# Minibinder design against a Paenibacillus DUF3231 family protein

Target, a DUF3231 family protein from Paenibacillus: MHDSGPLVGIQTEKLLEVIQKSAVLLKLYESLIMKAPTEADKKKLQQMHAESSKALSDSASLYTKLTGSPPTLLPVTVPFFSKYVDGIEMAILYNIYISRLYVLLMSTVVPDLLSLVLRISSEKNAQAANLNFIYAAHLGGKEELIHL

Starting binder: DEDEDEDEEDEVIVEEFLSELGLKSKPLKKLVMKAVKYGMSVDDAKAMIANMKAKGYSLKQIYQVIKFKVEALKTLSPKERKEFLAELKAAQ

This is the structural model for those sequences.
């Protein structure tokens, strides 16, 4: 209770942003799963969706513990995309951005919660890498794979 | 743009600081020097480590956090690094 200074408020704001962006990413994965051209892509996207769903749930639980209330989100709006590869690129950028938000949180949480934040940040980095492989495969060239 | 004399001076400062906090570790020192090379000031690095130590983070936990922050900085352009470092400082 008496730890609710401005620094705690900044942590709460960043955690709410993580939760908001994560909710958008889940909807983006659902759209990508529907558009996936191969079963291999679909399976990878489903696994990443499941990981992100758990990370969102864990972050919402953390938010509730810190504030005493569940997070209040703005309506979730998924940016429009027509081509599967454009949606994959959006998912890459969302994972990178969310990972950076978790990195900002790492030094601010109590030590007992650090393993949770490290795990989620690592998962976002791995998802961005996996999506980049999918992206490169759909460009038809090996040039993008060299940069991975 | 090799700044070997500045690196050595900053490295001594960081090593002495870590020793004062009971966090003496060659791997941690090297990791902190990478953060400095990517644009984190020595004073900001010291403040971040002191804050984590005060919160009860272990040496291993401090190492892991700085490793993730260094890896994040590595992926950014110089302009993006300045913005990210400002956000890190504000979050402390």
């Amino acid at each position: 209770m008496h730890d609710s200074g401005p620094l705690v408020g900044i942590q709460t704001e960043k955690l709410l942003e993580v939760i908001q962006k994560s909710a958008v990413l889940l909807k983006l994965y659902e759209s990508l799963i529907m558009k996936a051209p191969t079963e291999a892509d679909k399976k990878k996207l489903q696994q990443m969706h499941a990981e992100s769903s758990k990370a969102l749930s864990d972050s919402a639980s953390l938010y509730t513990k810190l504030t005493g209330s569940p997070p209040t989100l703005l309506p979730v709006t998924v940016p429009f995309f027509s081509k599967y590869v454009d949606g994959i690129e959006m998912a890459i950028l969302y994972n990178i951005y969310i990972s950076r938000l978790y990195v900002l949180l790492m030094s601010t949480v109590v030590p007992d919660l650090l393993s949770l934040v490290l795990r989620i940040s690592s998962e976002k980095n791995a998802q961005a890498a996996n999506l980049n492989f999918i992206y490169a495969a759909h460009l038809g060239g090996k040039e993008e794979l060299i940069h991975l | 743009d090799e700044d070997e004399d500045e690196d050595e001076e900053d490295e001594v400062i960081v090593e002495e600081f870590l020793s004062e906090l009971g966090l003496k570790s060659k791997p941690l020192k090297k990791l902190v020097m990478k953060a400095v090379k990517y644009g984190m000031s020595v004073d900001d690095a010291k403040a971040m480590i002191a804050n984590m130590k005060a919160k009860g983070y272990s040496l291993k936990q401090i190492y892991q956090v700085i490793k993730f922050k260094v890896e994040a900085l590595k992926t950014l352009s110089p302009k993006e690094r300045k913005e990210f470092l400002a956000e890190l400082k504000a979050a402390q």

All structures and outcomes here are computed predictions, and none has been checked by experiment.

## The loop at binder position 57 and the C-terminus

Trial 1 introduced Y57V into the starting binder, and the modelled interaction was essentially unchanged. The tyrosine, in the loop before helix 4, had hydrogen-bonded to the backbone of target M106 and V109 and rested against S107, P111 and L114. Valine kept only the packing with target P111 and L114, while the binder's Q61 traded its bond to the P111 backbone for one to target S115. The tyrosine's hydrogen bonds therefore seemed dispensable. The starting design remained the running best.

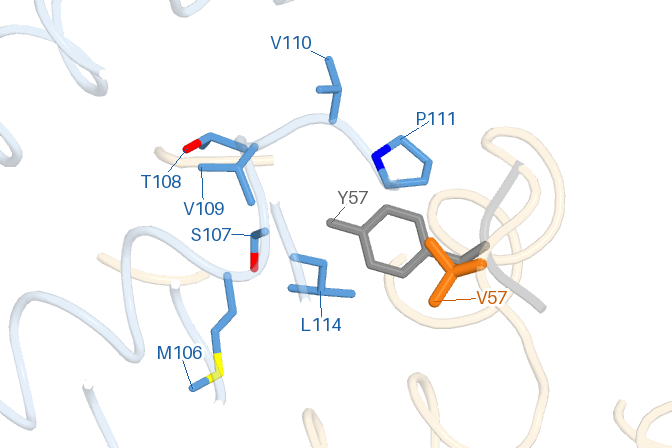
Y57V beside target residues M106 to P111 and L114, with the old side chain in gray, the new one in orange and the target's residues in blue. Only one of the repeated predictions is pictured each time, with dashes for its possible hydrogen bonds; the text goes by what most predictions agree on, which may be fewer bonds.

With Q92R in trial 2, the binder was predicted to bind much worse. Its terminal glutamine had formed a hydrogen bond with target S107, and with arginine there, no reliable pose emerged. A longer, charged side chain may be hard to accommodate beside this small polar residue.

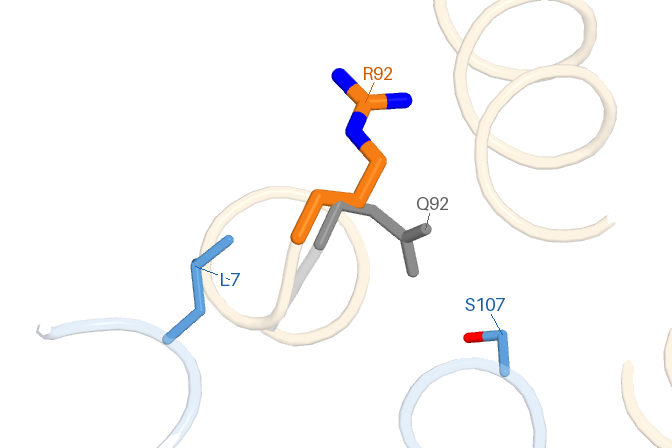
Q92R overlaid on the earlier pose, near target L7 and S107.

Trial 3 tested Y57W, which made the modelled interaction far weaker. Tryptophan touched target P111 and L114 but lost the tyrosine's backbone hydrogen bonds, and nearby, the binder's M52 and K55 stopped packing on target S107 and T108. Valine had suffered the same losses without harm, so they do not explain the result. The larger ring system may simply have fitted poorly.

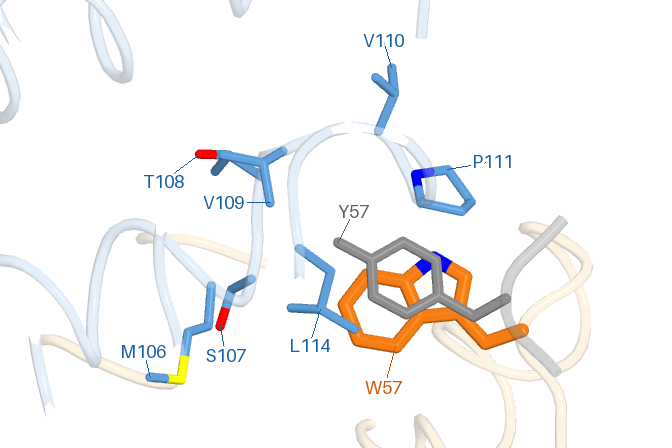
Y57W with target residues M106 to P111 and L114.

## Helices 4 and 5 against the target's R100 to L114 stretch

Trial 4 made F84W in helix 5, and the modelled interaction got stronger. Phenylalanine had lain against target R100, V103 and L104, whereas tryptophan packed on V103 and L104. The contacts showed no obvious gain, though a broader ring plausibly covers these nonpolar side chains better. In later models, W84 also hydrogen-bonded to the target's R100 backbone, which phenylalanine's side chain cannot do. This variant became the running best.

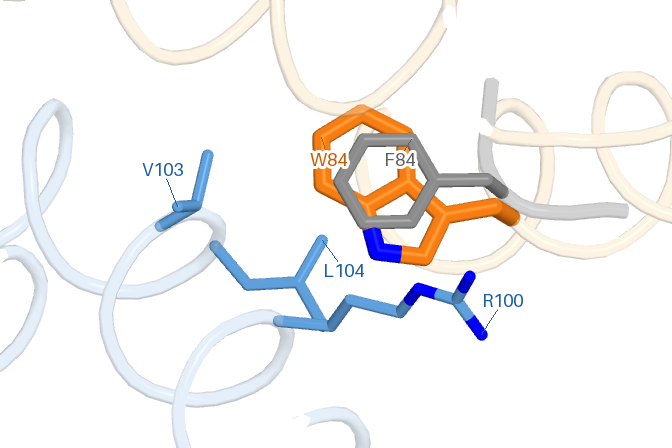
F84W against target R100, V103 and L104.

V65P, in trial 5, was predicted to bind far worse. The valine had sat in helix 4 against target M106, S107 and L114, and the proline variant could not be placed with confidence. Proline lacks the backbone NH that a helix needs, so it probably disturbed this central binding helix.

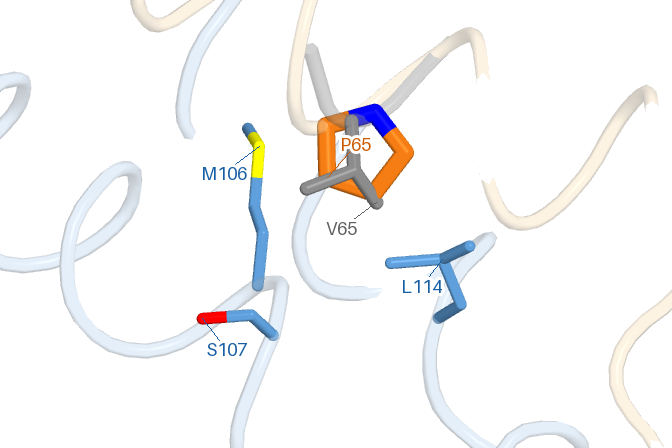
V65P superimposed on the earlier pose, with target M106, S107 and L114.

Trial 6 combined Q61N with Q92R, and the modelled interaction weakened sharply. No dependable pose remained to show what became of Q61's hydrogen bond to the target P111 backbone, its packing on target L114, or Q92's bond to target S107. Q92R had been very damaging alone, so little could be learned about the shorter amide at 61.

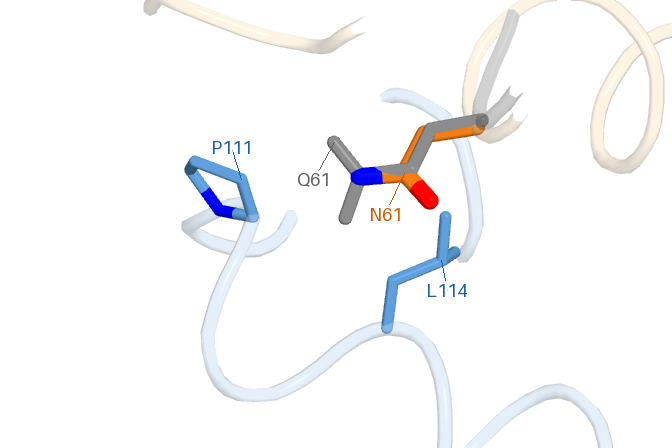
Q61N laid onto the earlier pose, beside target P111 and L114.

## The loop facing target R100

In trial 7, L76D left the binder predicted to bind much worse. Leucine, in the loop between helices 4 and 5, had packed against target R100. Aspartate kept contact and added a salt bridge, but the pose shifted: the binder's V65 left target S107, and its K69 lost hydrogen bonds to S107 and the target V103 backbone. The charge pair apparently did not make up for losing a longer nonpolar side chain and the original seating.

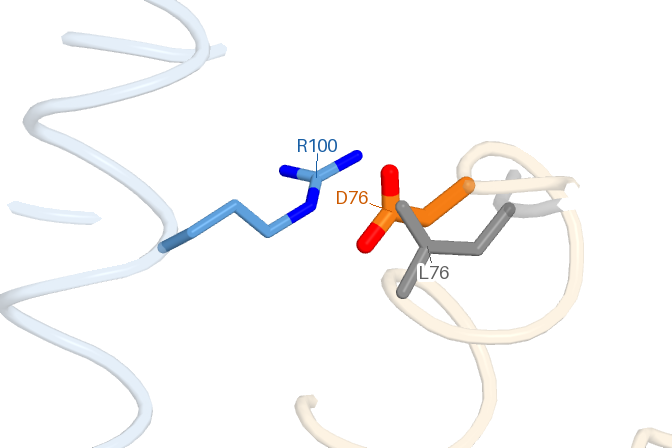
L76D next to target R100.

Trial 8 tried L76V, and the modelled interaction got weaker. Valine hardly reached target R100, and the binder's K69 again lost its bond to target S107. Arginine has a long aliphatic stem that nonpolar residues can lie against, and valine was probably too short to use it. The F84W design stayed the running best.

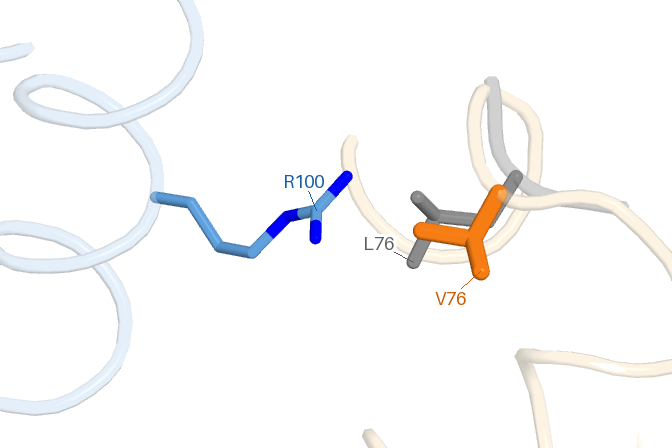
L76V next to target R100.

## The rim from target I10 to P111

Trial 9 paired Y57H with A91M, and the result was predicted to bind better. Histidine kept the hydrogen bond to the target V109 backbone and the packing on P111 and L114, touched V110, and gave up M106 and S107. Near the end of helix 5, alanine had only grazed target I10 and T108, but methionine reached I10, Q11, L104, L105 and T108. Filling this largely nonpolar patch is an appealing explanation, although neither mutation was tested alone. Both were carried forward with F84W in the new running best.

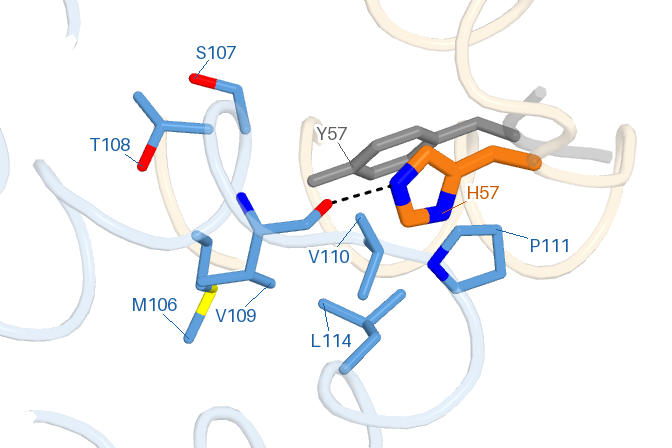
Y57H with target residues M106 to P111 and L114.

Q61L followed in trial 10 and weakened the modelled interaction. Leucine still packed on target L114 but could not reproduce the glutamine's hydrogen bond to the P111 backbone, and the binder's Q64 lost touch with target L118. The position seemed to suit a long polar side chain. That particular bond may not be the whole reason, since Y57V had exchanged it for another at no apparent cost.

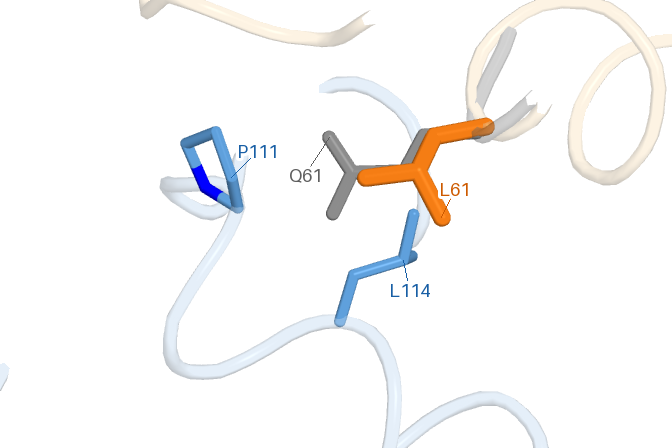
Q61L beside target P111 and L114.

Trial 11 put M52F into helix 3, and the binder was predicted to bind far worse. Methionine had touched target S107, and phenylalanine reached M106 as well. Around it, however, the binder's M48 and V65 lost their packing on S107, and its K55 came off target T108. The rigid ring probably crowded a spot where a flexible chain had left room for its neighbours.

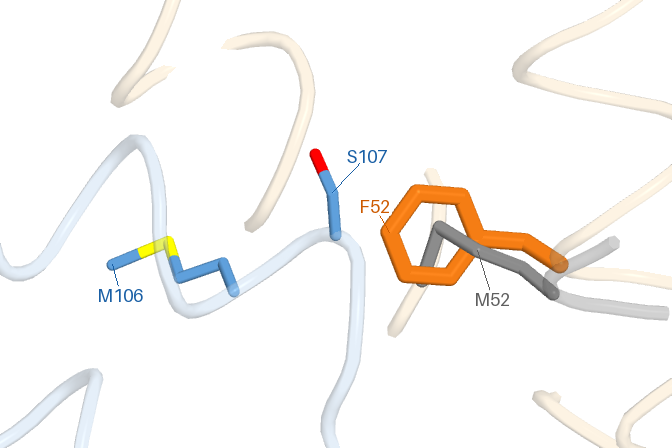
M52F against target M106 and S107.

## Helix 5 near target K14 and L104

The modelled interaction became much weaker with E87P in trial 12. In the running best, the glutamate formed a salt bridge with target K14 and packed on L104. The proline variant yielded no trustworthy pose, plausibly because it both removed the charge and disrupted helix 5.

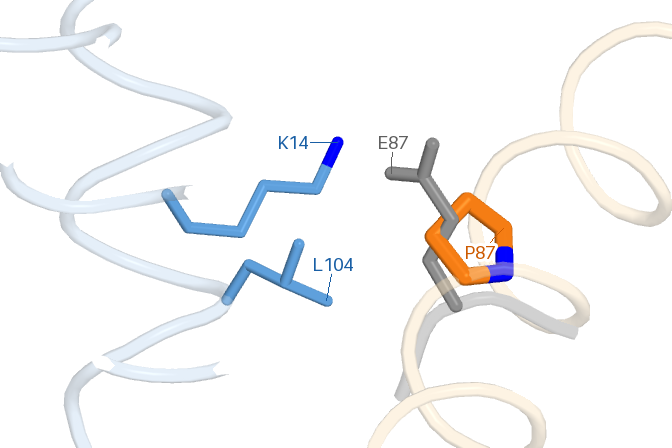
E87P overlaid on the earlier pose, with target K14 and L104.

Trial 13 made W84F and E87N together, and this variant was predicted to bind much worse. It had no convincing placement on the target. Phenylalanine could not supply W84's hydrogen bond to the target R100 backbone, and neutral asparagine could not supply E87's salt bridge to target K14. The starting design had tolerated F84, which casts suspicion on E87N or the combination, but the effects were not separated.

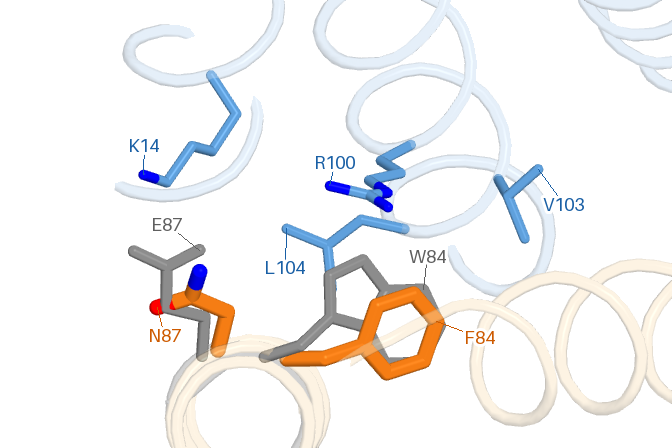
W84F and E87N laid onto the earlier pose, with target K14, R100, V103 and L104.

## Helix 4 and the turn that follows it

In trial 14, F68Q with L76V greatly weakened the modelled interaction. The binder's F68 had spread across target V103, M106, L118, S121 and S122, while its L76 lay on target R100, and the double mutant gave no reliable pose. Glutamine is likely a poor substitute for an aromatic ring on so nonpolar a surface. L76V had already hurt on its own, however, so the loss cannot be assigned to F68Q alone.

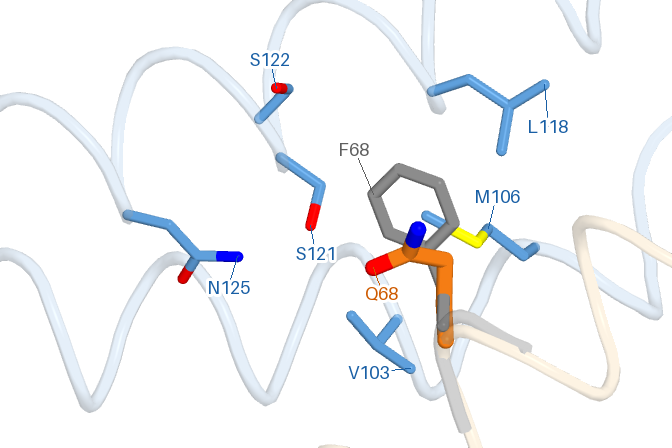
F68Q superimposed on the earlier pose, among target V103, M106, L118, S121, S122 and N125.

T75S, in trial 15, was predicted to bind about as well as the running best. At the end of helix 4, serine hydrogen-bonded to target R100 through both backbone and side chain, just as threonine had. Threonine's methyl group apparently added little, and the mutation was not kept.

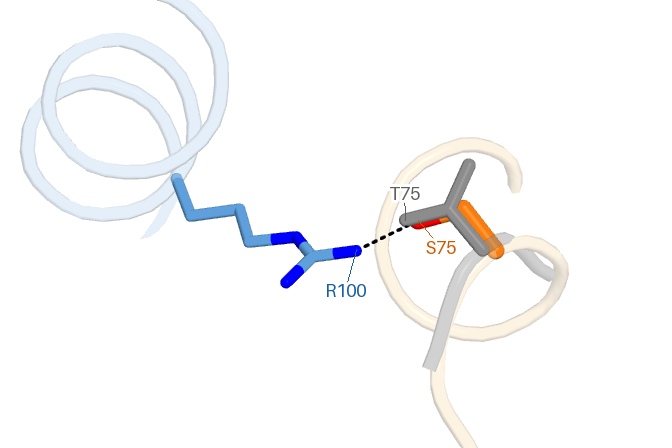
T75S beside target R100.

Trial 16 introduced A72M, and the modelled interaction got far weaker. Alanine had sat against target V103 in helix 4, whereas methionine contacted R100 instead. The binder's F68 also lost V103, and its Q61 and K69 lost hydrogen bonds to the backbone of target P111 and L104, respectively. This suggested that a small residue at 72 lets the helix lie close to the target.

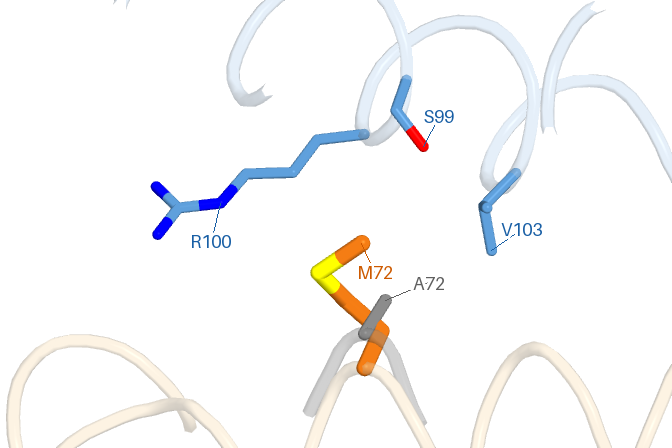
A72M near target S99, R100 and V103.

With L76M in trial 17, the binder was predicted to bind better. Methionine packed on target R100 as leucine had, and the binder's E80 gained a salt bridge to the same arginine. A long, flexible, nonpolar chain may follow the arginine's stem while leaving its charged tip available, which would also fit the results for the shorter valine and aspartate. L76M joined the running best.

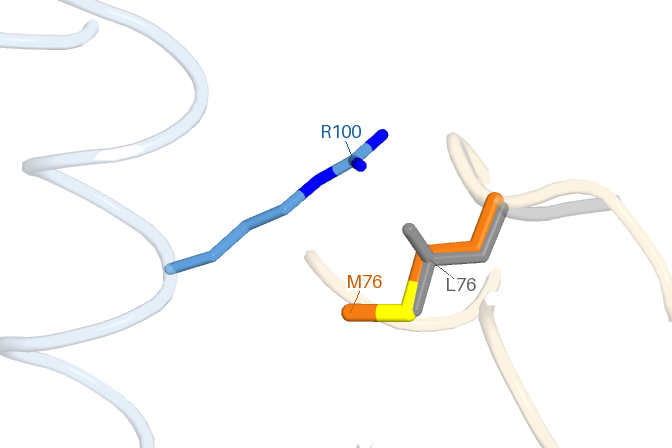
L76M against target R100.

## The contacts around target L104

Trial 18 tested K69I, and the modelled interaction held roughly steady. The lysine in helix 4 had hydrogen-bonded to target S107 and to the backbone of V103 and L104. Isoleucine kept only the packing on V103, while the binder's F68 picked up target S122. Burying a charged amine carries a cost that may have offset the value of those bonds. The running best retained K69.

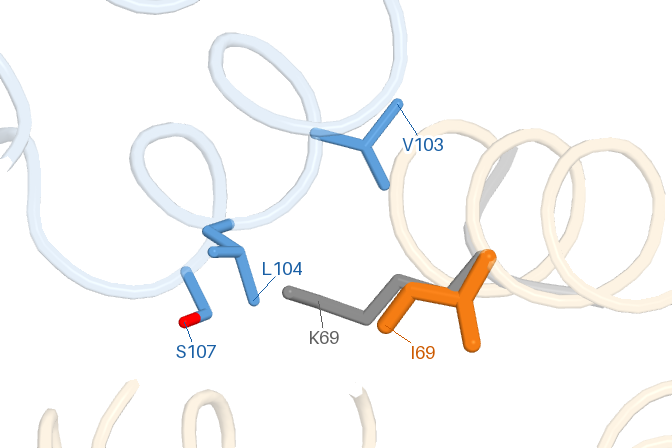
K69I with target V103, L104 and S107.

Trial 19 combined E87L and M91K, and the variant was predicted to bind far worse. It could not be positioned with confidence. Leucine removed the charge that had paired with target K14, and lysine put a positive charge where methionine had touched target I10, Q11, K14, L104, L105 and T108. Either could have been responsible, as the binder now offered a lysine near a target lysine and no glutamate at 87 to balance it.

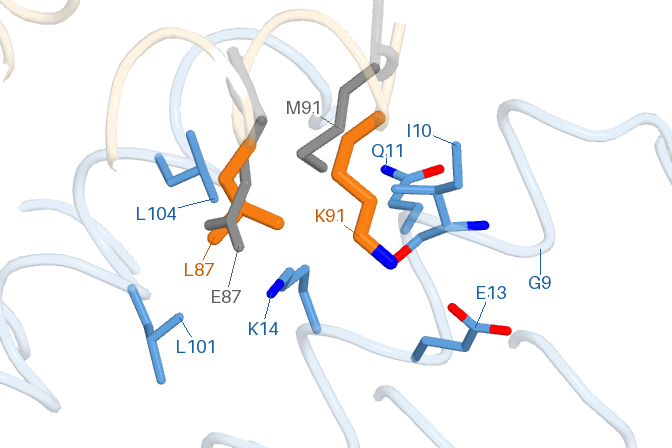
M91K and E87L overlaid on the earlier pose, near target I10, Q11, E13, K14, L101 and L104.

## The final design and the target's preferences

The best design overall came from trial 17 and carried Y57H, L76M, F84W and A91M. It was predicted to bind far better than the starting binder, and its interface was modelled with confidence.

Final binder: DEDEDEDEEDEVIVEEFLSELGLKSKPLKKLVMKAVKYGMSVDDAKAMIANMKAKGHSLKQIYQVIKFKVEALKTMSPKERKEWLAELKAMQ

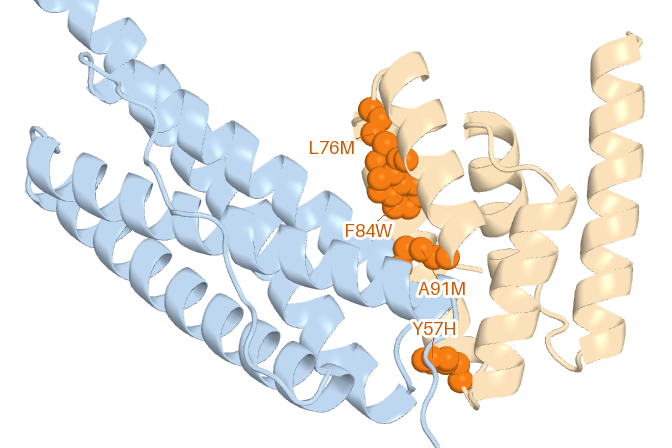
The final complex, with the target in pale blue, the binder in pale orange and the side chains that differ from the start as orange spheres.

The predictions favored nonpolar coverage of target V103, L104, M106, L114 and L118 by binder helices 4 and 5. V65 and F68 carried that packing on helix 4, with a small alanine at 72 beside target V103. On helix 5, tryptophan was preferred to phenylalanine at 84, and methionine at 91 reached the patch around target I10 and L105, though its benefit was seen only together with H57.

Around that core, the models favored a long nonpolar side chain at binder position 76 against target R100, with E80 supplying the opposite charge. They also favored keeping glutamate at 87 near target K14 and glutamine at 61 and 92. Not every hydrogen bond appeared to matter, since valine at 57 and isoleucine at 69 were tolerated, while serine could stand in for threonine at 75.

The predictions argued against proline in the binding helices, extra bulk at binder positions 52, 57 and 72, short side chains at 76 and arginine at 92. Lysine at 91 and glutamine at 68 also looked unfavorable, but each was tried only alongside another mutation.